Side-chain swaps in a minibinder against a MarR family regulator

The target is a MarR family transcriptional regulator from Burkholderiales.

Target sequence: MTAATGERFVDNYLGYLLGQANHALYKDFDAQVRARGLSSIEWRVLATLHDGGPLTVSQLAQEVLSKQPTVTKLVQRMADQGWVALQASPADQRRTMVSATAAGRRLVKPLVEEAKEHEARLLRALGATEKKALRQLLEKLVAAQPERRL

Starting binder sequence: SKKFSSLEEFEKSEEFKKFKDKILSRLERRAKEKGITDAEELFRLLYNTFLEVIDEAKEEGIDYSYLLELLDKNIQEFFKKMIEELQEILRENR

Predicted complex (target, then binder):
């Protein structure tokens, strides 16, 4: 990424900068995810669920930035592998709740720790105040997003 | 240490009573701090608090993680009574 001039459209386009930052955070971690037998989206599903589930399929789709029909098929495959459990929602039996199984949590917990270490290394140039401010700004931006875009 | 052969056996034990008291005390505080009153959100909070307490017990030398294997298919039913009890506690403390 060019940090220097700000002369091009993309140098000042926040969407471009966020995309570049996300790529930098993830590109070298993907190999570690695959080494544990997980696809990128399976990793995101288990990471979301390991301490934040159960979620409906609709809620999970929003969290992992994927379309609901895709997530429906995915969680069925993951259930067949023993990594998640599917149960009817108590609020609406037409909806499916997804939780990580004990096996899914065991698989993903070491990877979550590795992800934290990876992030810490990439953000080493930022001070504690800068990291906190960045997190707060990103949380504010995400909270403004409509829930039903998927 | 003692291993329970079923969730029903665990639910009747003195170990479960202590476990539940710890969970409910922690949940009452967290639900009030976050302003959570919705049953689905309370269930999610309960589930994740239960996982924390299991992890803490393991660090203290008692491995209850096998209970999570027994729970994988019946999570909502197992916690139903605790959710009802928590909602009663939150209602009474207004």
């Amino acid at each position: 990424m060019t940090a220097a001039t700000g002369e091009r459209f993309v140098d000042n386009y926040l969407g471009y900068l966020l995309g570049q930052a996300n790529h930098a955070l993830y590109k070298d971690f993907d190999a570690q995810v695959r080494a544990r037998g997980l696809s990128s989206i399976e990793w995101r599903v288990l990471a979301t669920l390991h301490d934040g589930g159960p979620l409906t399929v609709s809620q999970l789709a929003q969290e992992v930035l994927s379309k609901q029909p895709t997530v429906t098929k995915l969680v069925q495959r993951m259930a067949d592998q023993g990594w998640v459990a599917l149960q009817a929602s108590p609020a609406d039996q037409r909806r499916t709740m997804v939780s990580a199984t004990a096996a899914g949590r065991r698989l993903v917990k070491p990877l979550v720790e590795e992800a934290k270490e990876h992030e810490a290394r990439l953000l080493r140039a930022l001070g504690a105040t800068e990291k906190k401010a960045l997190r707060q700004l990103l949380e504010k931006l995400v909270a403004a997003q409509p829930e039903r875009r998927l | 240490s003692k291993k329970f052969s079923s969730l029903e056996e665990f639910e009747k034990s003195e170990e479960f009573k202590k476990f539940k008291d710890k969970i409910l005390s922690r949940l009452e505080r967290r639900a009030k701090e976050k302003g959570i009153t919705d049953a689905e959100e309370l269930f999610r909070l309960l589930y994740n608090t239960f996982l924390e307490v299991i992890d803490e017990a393991k660090e203290e030398g008692i491995d209850y993680s096998y209970l999570l294997e027994l729970l994988d298919k019946n999570i909502q039913e197992f916690f139903k009574k605790m959710i009802e009890e928590l909602q009663e506690i939150l209602r009474e403390n207004r």

All structures and binding effects described here are computed predictions, not laboratory measurements.

1. Asn48Ser shortens a residue on binder helix 3 that hydrogen-bonds to the backbone of target Gly53. The variant underperforms in silico and is dropped. It has no reliable bound arrangement to inspect, but serine may be too small either to reach that backbone or to pack usefully instead.

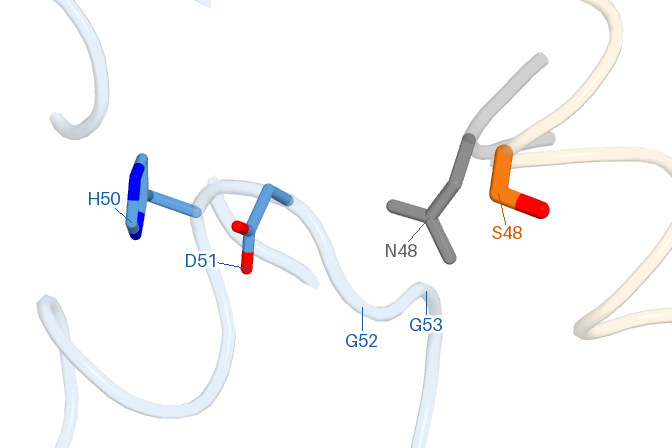
Asn48Ser, with the old side chain in gray, the new one in orange, and target His50, Asp51, Gly52 and Gly53 in blue. Here and below, any dashes link polar atoms that lie close in one sampled model; a bond that most other predictions lack is treated as absent in the text.

2. Glu40Lys and Tyr47Asp change helix 3 together. Glu40 rests on target Met97, while Tyr47 covers target Gly53 and Pro54 and hydrogen-bonds to Arg105 and the Ala100 backbone. The pair is predicted to diminish binding sharply, so the parent sequence stands. No dependable complex emerges; the lost ring, the reversed charge or both could be responsible.

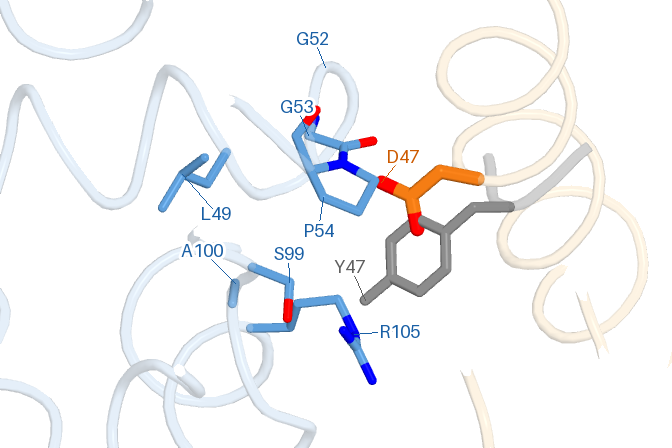
Tyr47Asp, laid onto the earlier design's pose, near target Gly53, Pro54, Ala100 and Arg105.

3. On helix 4, Asp72Ile and Lys73Leu replace charges with hydrocarbon. Asp72 lies against target Thr101, hydrogen-bonds to the Ala102 backbone and uses its own backbone to bond to target Gln87, which Lys73 only grazes. This variant is expected to be a weaker binder and is set aside. Its placement is uncertain, and the two swaps cannot be judged separately.

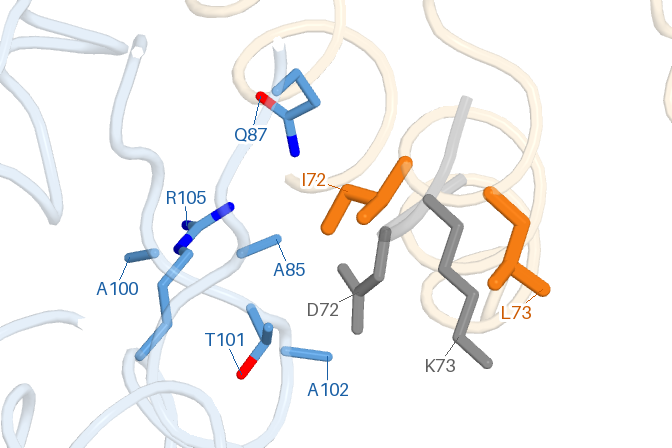
Asp72Ile and Lys73Leu beside target Gln87, Thr101 and Ala102.

4. Arg44Ala trims a helix 3 side chain that runs along target Gly52, Gly53 and Leu55 and hydrogen-bonds to Gln59 and the Pro54 backbone. The swap is computed to be unfavorable, and arginine stays. The binder no longer settles convincingly, probably because a methyl group offers neither arginine's reach nor its hydrogen-bond donors.

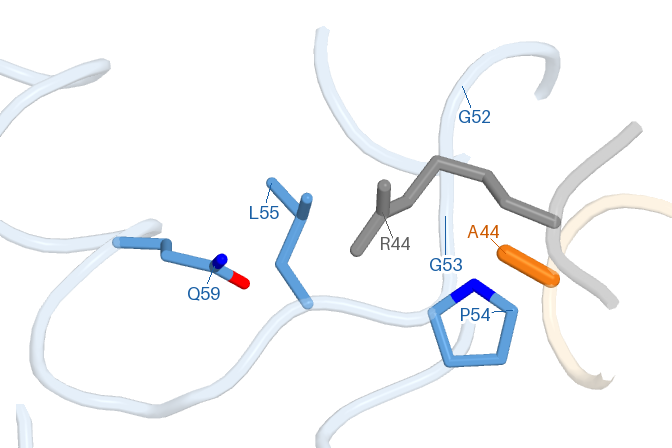
Arg44Ala with target Gly52, Gly53, Pro54, Leu55 and Gln59.

5. Gln76Trp puts a large ring on helix 4, where glutamine brushes target Gln87 through Pro90, along with Met97. Predicted binding is essentially unchanged, and the swap is not kept. Tryptophan does press against target Gln87, Pro90 and Met97, so extra packing alone seems to buy little here.

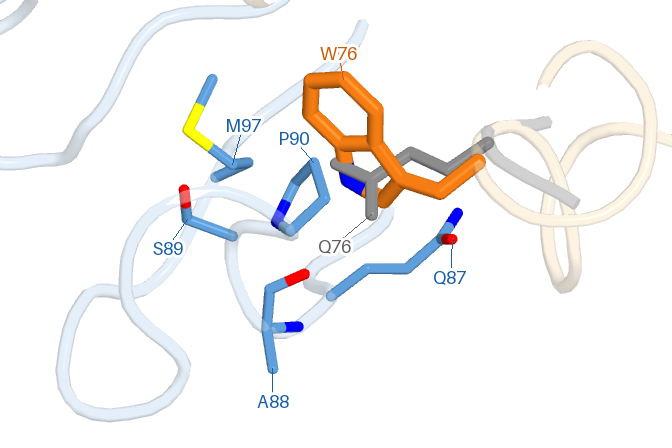
Gln76Trp facing target Gln87, Ala88, Ser89, Pro90 and Met97.

6. Asp72Leu replaces just the aspartate that contacts target Gln87, Thr101 and Ala102. In silico the variant ties with the parent sequence, which is retained. Leucine gives up the hydrogen bonds and leans on target Ala85 and Thr101. Among other shifts, binder Asp55 gains a salt bridge to target Arg105, while binder Glu69 loses one to Arg106. The trades apparently cancel, suggesting that variant 3 suffered from isoleucine's branched shape or from Lys73Leu.

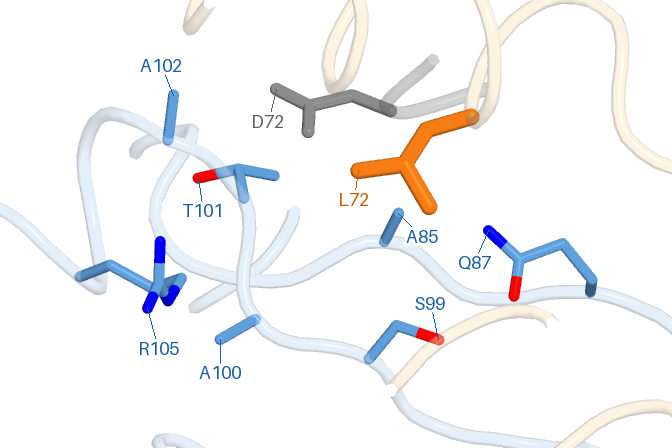
Asp72Leu among target Ala85, Gln87, Thr101 and Ala102.

7. Glu40Ser and Asn48Asp alter the residues touching target Met97 and the Gly53 backbone, respectively. The variant underperforms badly in silico and is discarded. With no trustworthy complex, the cause is open: aspartate lacks the amide that can donate to a backbone carbonyl and may repel nearby target Asp51, while serine lacks glutamate's length and charge.

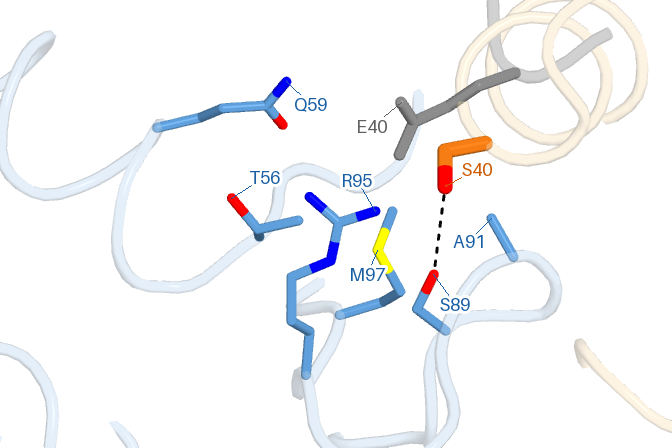
Glu40Ser near target Gln59, Arg95 and Met97.

8. Asn74Asp adds a charge at a helix 4 position that only skims target Gln87. The swap is computed to be neutral and is not adopted. Aspartate stays just as peripheral, which probably explains the indifference. The backbone of binder Ile75 gains a hydrogen bond to Gln87, while binder Glu69 leaves target Ala102.

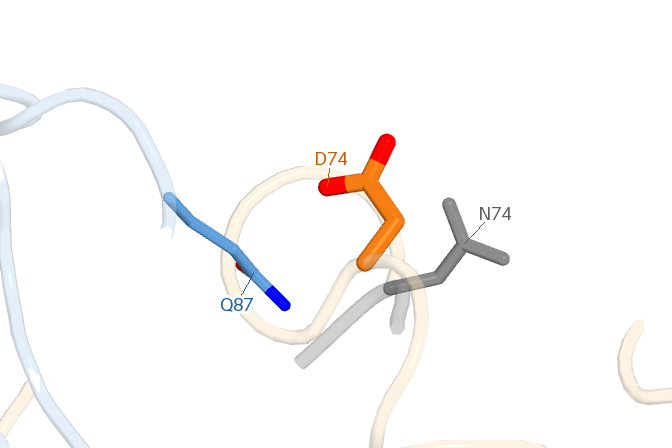
Asn74Asp next to target Gln87.

9. Asn48Thr changes the hydrogen-bond partner of target Gly53, and Gln76Ile changes the loose contact around target Gln87 and Pro90. Expected binding is about level, so the parent sequence remains. Threonine loses the bond but meets target Gly52; isoleucine touches target Pro54, Gln87 and Pro90, and its backbone bonds to Gln87. These gains may be offset as binder Arg44 and Tyr47 lose hydrogen bonds to the target backbone and Phe43 slips off Pro54.

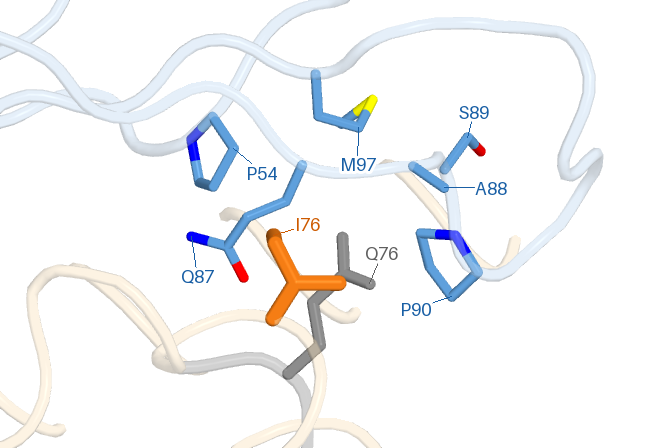
Gln76Ile with target Pro54, Gln87, Pro90 and Met97.

10. Gln76Ser puts a small polar residue in place of the glutamine hovering by target Gln87 through Pro90. It is predicted to boost binding and joins the parent sequence. Serine hydrogen-bonds to the target Ala88 backbone, bonds through its own backbone to Gln87 and sits against Pro90. Binder Ile75 also engages Gln87, and binder Ile83 reaches Pro90. A short hydroxyl side chain probably lets helix 4 fit this target strand in a way that bulkier residues do not.

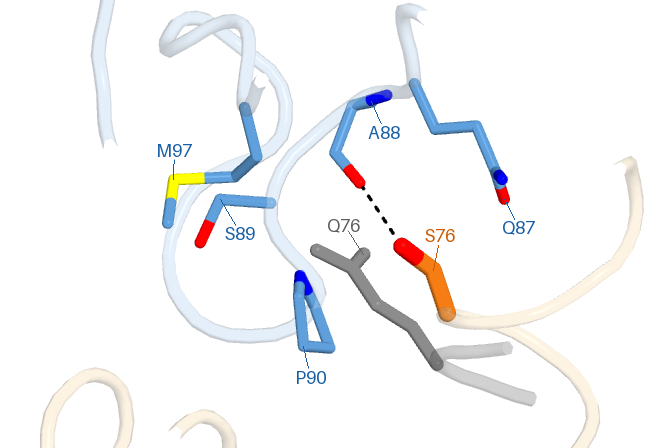
Gln76Ser alongside target Gln87, Ala88, Ser89 and Pro90.

11. Phe4Tyr, in a binder loop, and Met82Tyr, on helix 4, change residues with no lasting target contact. The variant outperforms the parent sequence in silico, and both swaps carry forward. Neither tyrosine engages the target. Elsewhere, binder Asp55 pairs with target Arg105, Glu69 with target Ala102 and Lys80 with target Pro90, while binder Tyr47 loses its hydrogen bonds. An effect through the binder's fold is possible, but the contacts do not clearly explain the gain, and neither swap can claim it alone.

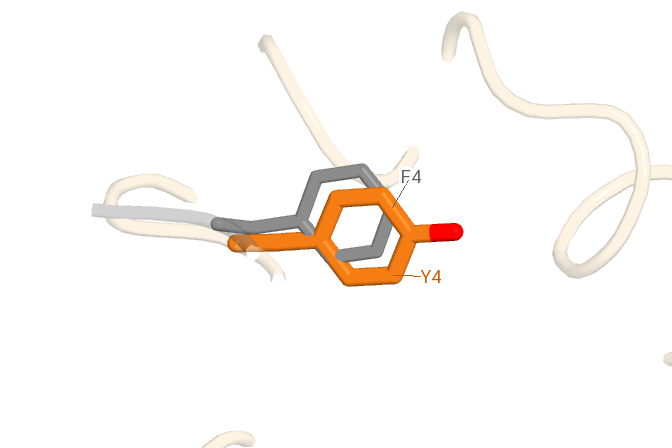
Phe4Tyr, with no target residue close enough to be drawn.

12. Ile75Ser removes hydrophobic bulk from a helix 4 residue whose backbone bonds to target Gln87. The result is expected to be a weaker binder, so isoleucine stays. Serine adds another hydrogen bond to Gln87, yet binder Asp55 loses its salt bridges to target Arg105 and Lys109, and binder Ser76 leaves Pro90. Isoleucine may help hold the helices in the position those contacts need.

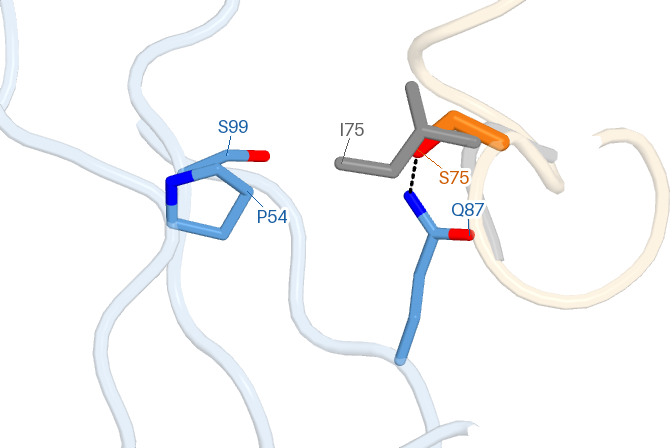
Ile75Ser near target Pro54, Gln87 and Ser99.

13. Glu40Ile replaces a glutamate that, in the current parent sequence, forms a salt bridge with target Arg95, hydrogen-bonds to Gln59 and touches Met97. Computed to be unfavorable, the swap is rejected. Isoleucine lies against Arg95 and Met97 but makes neither polar interaction, which suggests that glutamate's charged tip matters more than packing.

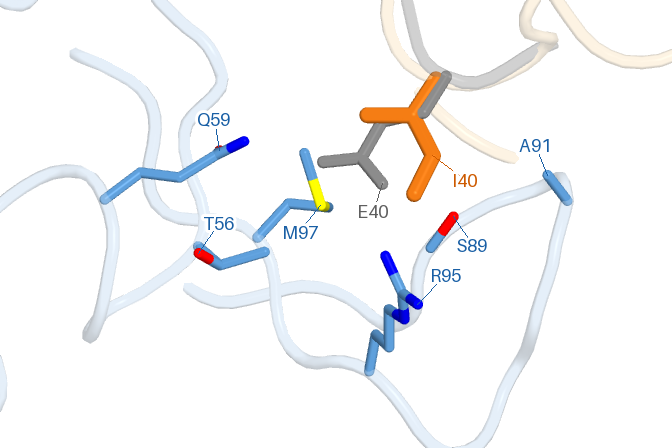
Glu40Ile facing target Gln59, Arg95 and Met97.

14. Lys58Glu reverses the charge of a helix 3 residue that has no persistent contact with the target. This variant is expected to be a stronger binder and becomes the parent sequence. Glutamate only just reaches target Lys109; binder Tyr47 regains packing on target Gly53 and Ile75 on Gln87, while binder Glu69 and Lys80 lose theirs. Longer-range attraction to the basic helix carrying Lys109 is a plausible cause, since no new salt bridge appears.

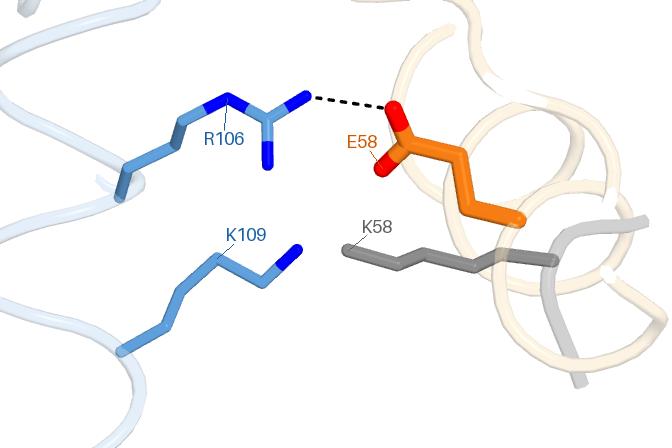
Lys58Glu with target Arg106 and Lys109.

15. Tyr47Met exchanges the ring covering target Gly53 and Pro54 for a flexible chain. The swap is predicted to diminish binding, and tyrosine is kept. Methionine holds Pro54 but loses Gly53, and added packing by binder Arg44, Asn48 and Lys80 does not appear to compensate. A flat ring probably suits this glycine-proline surface better.

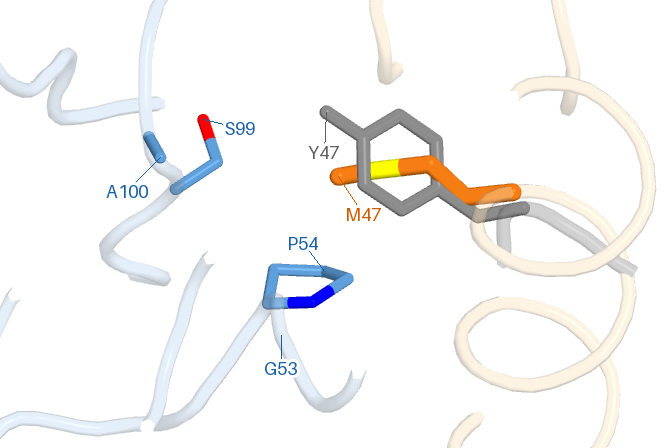
Tyr47Met beside target Gly53, Pro54, Ser99 and Ala100.

The best design carries Phe4Tyr, Lys58Glu, Gln76Ser and Met82Tyr. It far outperforms the start in silico, and its interface is predicted with confidence.

Final binder sequence: SKKYSSLEEFEKSEEFKKFKDKILSRLERRAKEKGITDAEELFRLLYNTFLEVIDEAEEEGIDYSYLLELLDKNISEFFKKYIEELQEILRENR

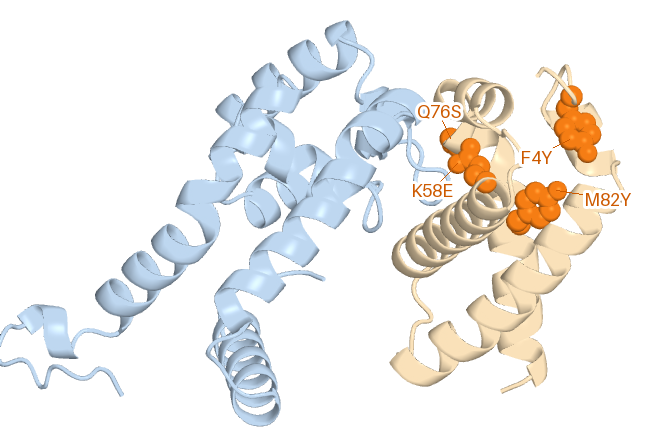
The whole final complex, with the target in pale blue, the binder in pale orange and the side chains that differ from the start as orange spheres.

The predictions favor a binder whose helix 3 grips the target's Gly52 to Leu55 loop with a long hydrogen-bond donor at Arg44, aromatic rings at Phe43 and Tyr47, and an amide at Asn48. They also favor acidic residues opposite the target's basic ones: Glu40 for Arg95, Asp55 for Arg105 and Lys109, and Glu58 nearby. On helix 4, the preference is for hydrophobic Ile75 and small, polar Ser76 against target Gln87 and Ala88, with Ile83 on target Pro90. Binder position 72 accepts either aspartate or leucine.

The changes to avoid, by these predictions, are cutting Arg44 or Asn48 down to very small residues, removing the ring at 47 or the negative charge at 40, and trading the bulk of Ile75 for a hydrogen bond. Extra hydrophobic bulk at 76 brings no computed benefit.